Nanobody replacements against an anti-sigma factor antagonist

The target is an anti-sigma factor antagonist from the Terrabacteria group, with the sequence: MELDVRATRENGVCVLELHGEVDVYTSPALKERLVAAIEDGCNDIVVALDGVGFIDSSGLGVLVGGLRRAKERGGAIRLVCTRDNILKIFRITGLDKVFPTFATLEEAKEF

The starting nanobody, numbered sequentially along its chain, is: QVQLQESGGGSVQAGGSLTLSCAASGYDLILLAMGWFRQAPGKENEGVAAIDSITGRTTYADSVKGRFTISRDNAKDTVYLRMNSLKPEDTAIYYCASLYLDVSGLEVNQYWGQGTQVTVSS

Predicted starting complex, target first:
Amino acid sequence: MELDVRATRENGVCVLELHGEVDVYTSPALKERLVAAIEDGCNDIVVALDGVGFIDSSGLGVLVGGLRRAKERGGAIRLVCTRDNILKIFRITGLDKVFPTFATLEEAKEF
Amino acid sequence: QVQLQESGGGSVQAGGSLTLSCAASGYDLILLAMGWFRQAPGKENEGVAAIDSITGRTTYADSVKGRFTISRDNAKDTVYLRMNSLKPEDTAIYYCASLYLDVSGLEVNQYWGQGTQVTVSS
């Protein structure tokens, strides 16, 4: 199980580009990167999931906890995802109504 | 408003088998995971087995691998722990636990059952 997280920052928008799988073994690393971005003052975070082949309940929990933390500081988390298997997980959990989700990074940054 | 009810505990001789069940009821939250913990007399709480409700993946403590099997009946919101080849050191109170997502509150909360006693005699 591997996860690579690439972080870039552009005028207050932090993009976390994920590649691999988000599970119980890798979600702590994702959480650390989300928390770091929020504490560095990123009010808007985009999590790009097109490189993610698998996400489980631990990954969903990290994203929800991250969103709560961001909102406490007046921020937001948005998603980029076109993968049907991942989008279905967000739909069945109702998280598609909580995380604005876009097909492209450009759309997510402009929201 | 999550309620967890364990059943299936009891006394059995070493080498025997028991199946525990845990039924969830009274909720309108999203179930993320369910699992079993146990506490033996004078010992700390120990995770035994867990199942991810989104993916179906299972995990086990090393002490029970190959002997215990966790499974879930999606139609009944019930999780089971089949315990085979029981040993006296498996004697403990077994607790069902669940992890639930409250979408509107952006919270992930853990809920516990009341526990069921498993006693394994030599």

All structures and outcomes are computed rather than measured, with each effect drawn from a comparison of predicted interfaces.

Round 1 sets I54→V against the starting design, the first incumbent, and the advantage in predicted binding goes to the incumbent. In CDR2, I54 packs against target I89. Valine keeps that contact and adds target L60, so the contacts alone do not explain the loss; the shorter side chain may fill the hydrophobic space less well.

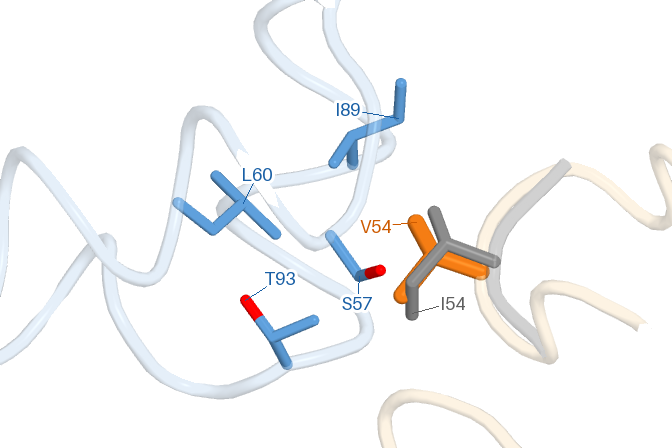
I54→V near target S57, L60, I89 and T93, with the old side chain gray, the new one orange and target residues blue. Throughout, dashed lines are the polar contacts of just the one model drawn; the text follows the consensus of the predictions, so the two can differ.

Round 2, L106→I, yields a binder predicted to be looser than the incumbent. L106 in CDR3 lies across target V64, L67, R68 and K71. Isoleucine keeps only L67 and K71, although binder V108 picks up V64. Branching closer to the backbone probably suits this helical surface less well.

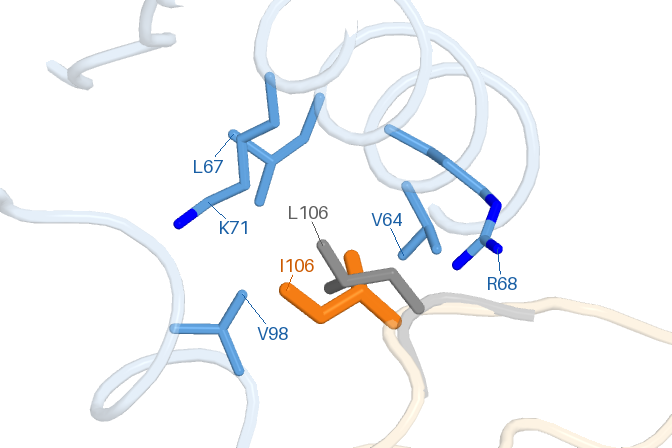
L106→I near target V64, L67, R68, K71 and V98.

Round 3 pairs A33→N with R57→I, and the variant is predicted to bind worse than the incumbent. A33 in CDR1 only grazes target S57, while binder R57 in CDR2 forms salt bridges with target E21 and D23 and rests on target F54. Isoleucine cannot pair with those acids, but the variant has no reliably modelled pose and neither replacement is isolated.

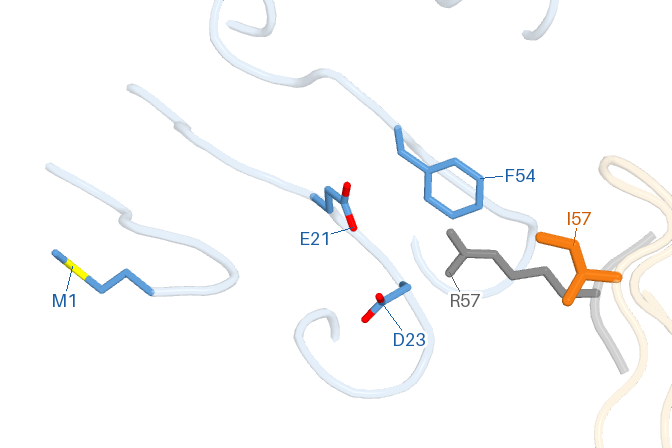
R57→I near target E21, D23 and F54.

In round 4, the variant with A33→L and D52→Q is modelled as a far weaker binder than the incumbent. D52 in CDR2 hydrogen-bonds to target S57, including its backbone, despite the like charge of target D56 nearby. Losing the carboxylate or crowding neighbouring position 33 could upset this arrangement, though the pose is too uncertain to tell.

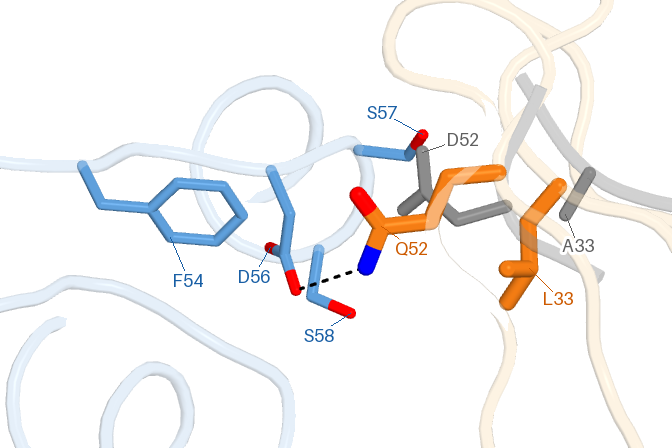
D52→Q and A33→L near target F54, D56, S57 and S58.

Bearing L32→M and I54→N in round 5, the binder is predicted to hold the target far less strongly. L32 in CDR1 packs against target S57 and makes a backbone hydrogen bond to it. Methionine is more flexible, and asparagine puts a polar amide where I54 meets target I89. Either could be costly, and again no dependable pose emerges.

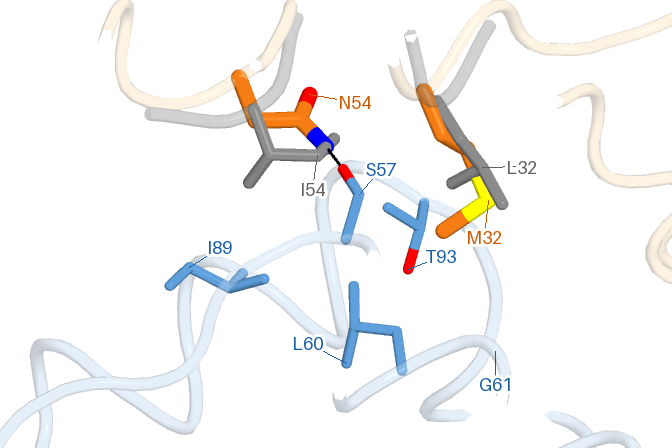
I54→N and L32→M near target S57, L60, I89 and T93.

The S53→I variant of round 6 is predicted to bind more tightly than the incumbent, and replaces it. Neither residue at this CDR2 position makes steady contact with the target. Elsewhere, binder L106 gains target V98 and binder V108 gains target V64. The benefit seems indirect, perhaps a shift in how the loops sit.

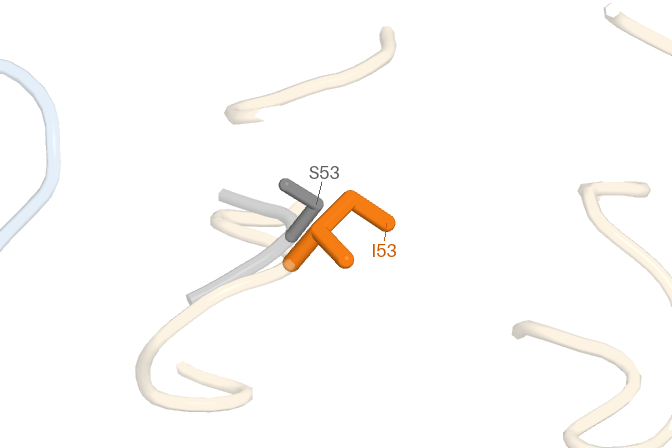
S53→I, with no target residue close enough to be drawn.

Round 7 sets I30→V and S104→A against the incumbent, and the predicted advantage goes to the variant. In CDR1, valine rests on target T93 just as isoleucine does, and position 104 in CDR3 has no lasting target contact before or after. The contacts leave the gain unexplained. Both replacements carry forward.

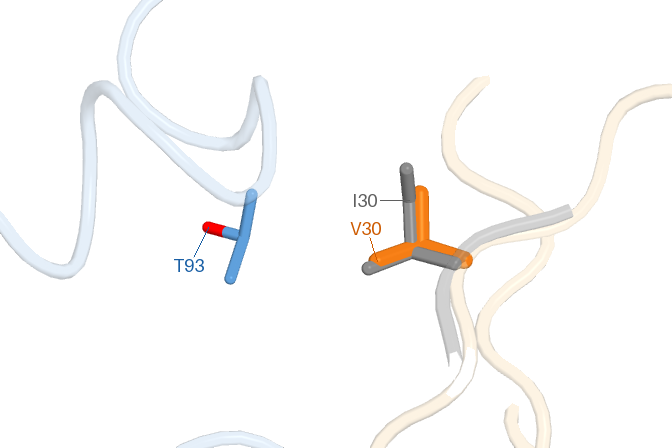
I30→V near target T93.

Round 8, D52→E with G105→R, yields a binder computed to be tighter than the incumbent, and both carry forward. Glutamate keeps the hydrogen bonds to target S57 and also packs against target D56, despite their like charges. Position 105 in CDR3 only brushes target R68 as either residue. Binder I54 gains target I92 and binder V108 gains target G61, while binder T55 leaves D56. Glutamate's extra reach plausibly improves the seating, but the pair is judged together.

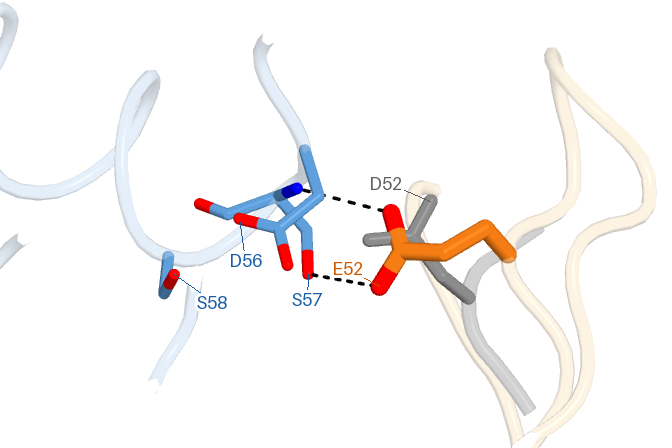
D52→E near target D56, S57 and S58.

Round 9 tries L101→F, which is predicted to bind far worse than the incumbent. L101 in CDR3 sits against target V64 and L95. With phenylalanine, the complex cannot be modelled with confidence. A rigid aromatic ring is presumably too bulky for this aliphatic spot.

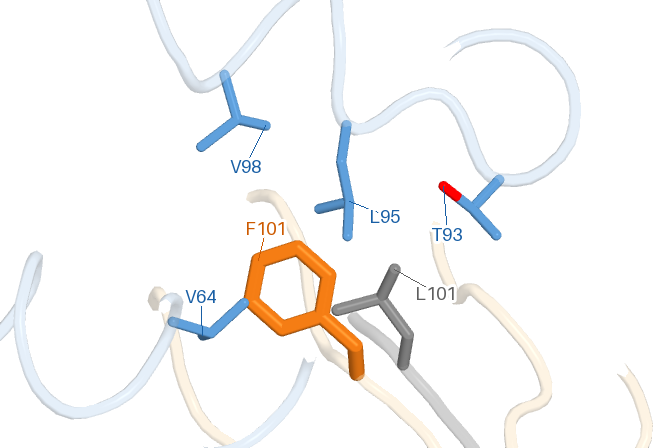
L101→F near target V64, T93, L95 and V98.

In round 10, the variant with R57→I and E107→V is modelled as a much weaker binder than the incumbent. Binder R57 by now rests on target F54 without its salt bridges, and isoleucine keeps that contact. E107 in CDR3 skims target V64 and R68; valine packs against R68 but removes a negative charge near it. Binder E52 also loses its packing on target D56 and S57, and binder V108 leaves target G61, suggesting a wider unsettling.

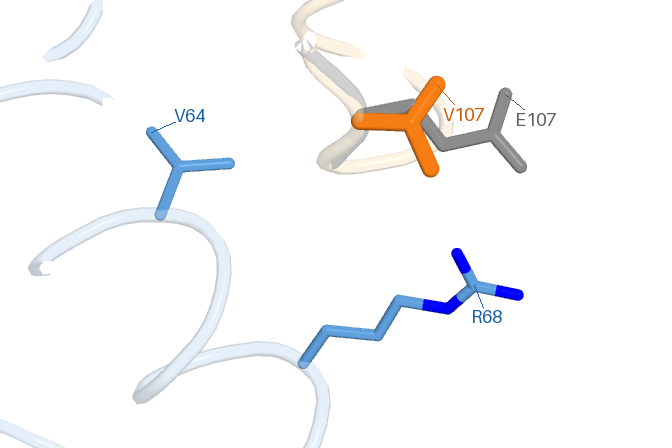
E107→V near target V64 and R68.

Bearing V30→Y and I54→L in round 11, the binder is expected to hold the target less strongly than the incumbent. Tyrosine keeps target T93 and adds I92, and binder V103 gains target G94. Leucine, however, trades target I89 and I92 for T93. As in round 1, isoleucine's shape may matter at position 54, though the tyrosine could also be responsible.

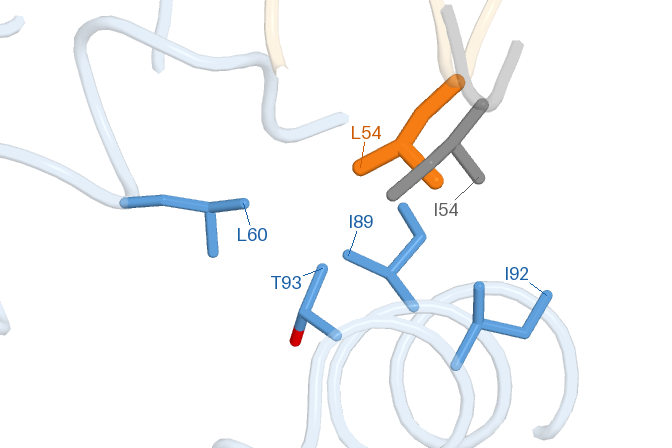
I54→L near target L60, I89, I92 and T93.

The round 12 variant, with A104→R and L106→I, is predicted to bind far less tightly than the incumbent. Position 104 still makes no steady contact. Isoleucine at 106 keeps target L67, K71 and V98 but again loses R68, and binder V103 comes off V98. This echoes round 2, while the arginine's share is unknown.

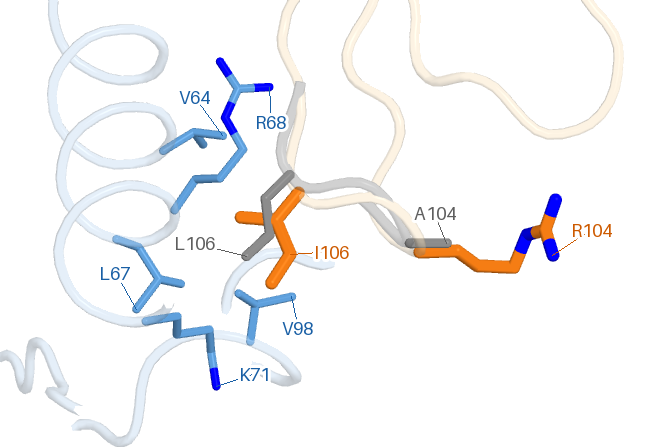
L106→I and A104→R near target V64, L67, R68, K71 and V98.

Round 13 sets L101→A and L106→I against the incumbent, which has a large predicted advantage. Alanine no longer reaches target V64 or L95, and isoleucine gives up target R68 and V98. Binder V103 moves from target V98 to G94. Thinner hydrophobic packing across CDR3 is the likely cause, with the two replacements' shares unresolved.

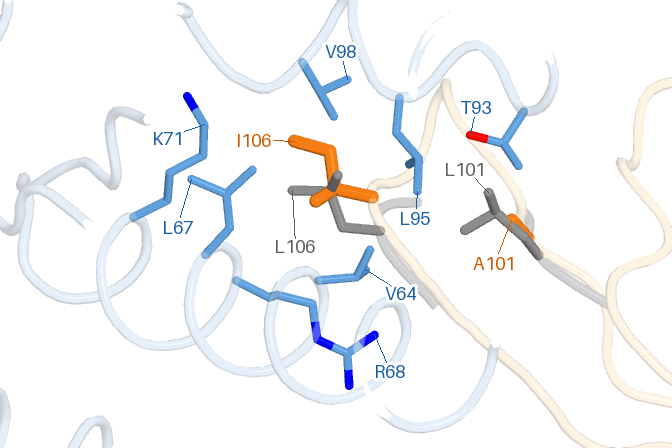
L106→I and L101→A near target V64, L67, R68, L95 and V98.

Round 14, E52→D with V108→T, yields a binder expected to be looser than the incumbent. Aspartate keeps the hydrogen bonds to target S57 but no longer packs against target D56, and binder I54 loses target I92. V108 covers target G61 and V64, whereas the more polar threonine only grazes G61. Binder T55 returns to D56 and binder R57 regains a salt bridge with target D23, apparently without making up the difference.

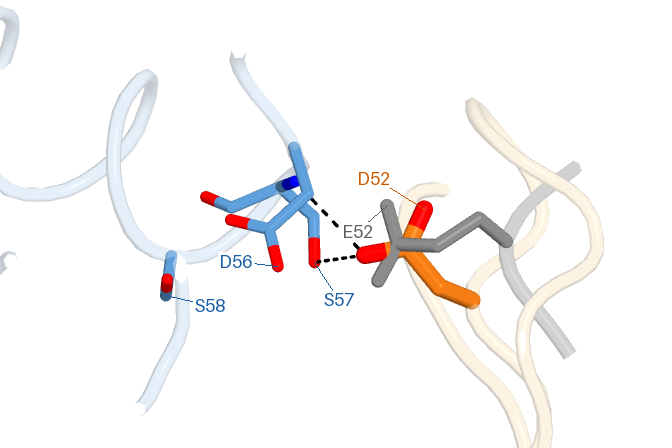
E52→D near target D56, S57 and S58.

Round 15 tries E52→S, which is predicted to bind far worse than the incumbent. Serine still hydrogen-bonds to target S57, but loses the bond to its backbone and the packing on D56 and S57. Binder L32 swaps packing on S57 for a backbone hydrogen bond, I54 slides from target I92 to T93, T55 meets target D56, and V103 leaves target V98. Reach and hydrogen bonding at position 52 seem to be worth more than relief from charge repulsion.

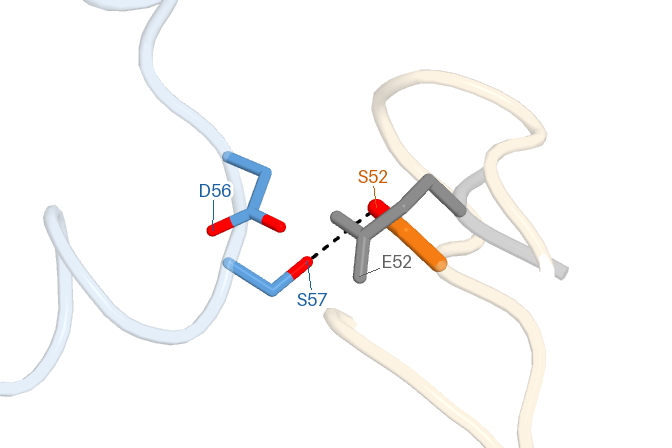
E52→S near target D56 and S57.

In round 16, the variant with R57→N and V103→T is computed to be a far weaker binder than the incumbent. Asparagine scarcely reaches target F54, while threonine in CDR3 keeps valine's contact with target V98 but adds a hydroxyl there. Binder E52 loses its packing on target D56 and S57, and L106 loses V98, though T55 gains D56. The same slip at E52 in round 10 suggests that R57 helps position CDR2, but neither round isolates it.

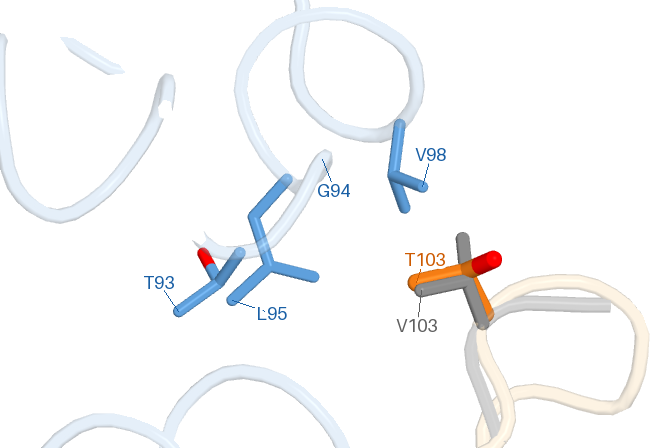
V103→T near target T93, G94, L95 and V98.

The best design is the round 8 incumbent, carrying I30→V, D52→E, S53→I, S104→A and G105→R. It has a confidently modelled interface and is predicted to bind far better than the start. Its sequence is: QVQLQESGGGSVQAGGSLTLSCAASGYDLVLLAMGWFRQAPGKENEGVAAIEIITGRTTYADSVKGRFTISRDNAKDTVYLRMNSLKPEDTAIYYCASLYLDVARLEVNQYWGQGTQVTVSS

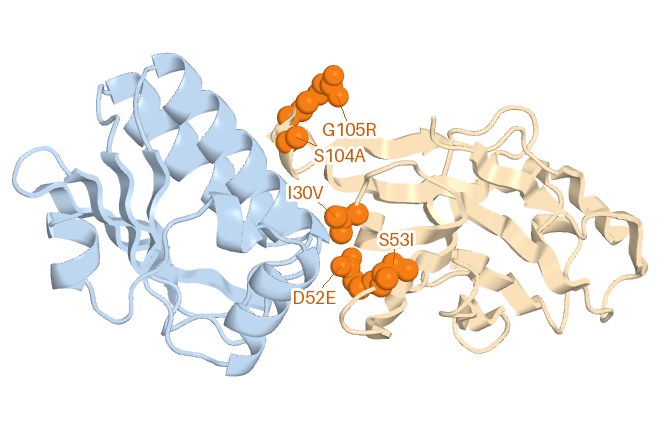
The final complex, with the target pale blue, the binder pale orange and side chains that differ from the start as orange spheres.

For this target, the predictions favor a polar anchor beside well-fitted aliphatic packing. The anchor is binder position 52, where glutamate hydrogen-bonds to target S57 and reaches D56. Around it, binder L32 rests on target S57, T55 and R57 on target F54, V30 on target T93, and I54 on target I89 and I92. CDR3 covers the target's helices with medium-sized hydrophobic side chains: L101 on V64 and L95, V103 on V98, L106 on L67, R68, K71 and V98, and V108 on G61 and V64. Isoleucine at binder position 53 helps without steady contact of its own.

The clearest replacements to avoid, each predicted to weaken binding on its own, are serine at 52, valine at 54, phenylalanine at 101 and isoleucine at 106. Enlarging A33, replacing R57, or putting polar residues at 54, 103 or 108 also looks unfavorable, though only on the evidence of paired replacements. Side-chain shape appears to matter as much as hydrophobicity, and an added contact does not guarantee a predicted gain.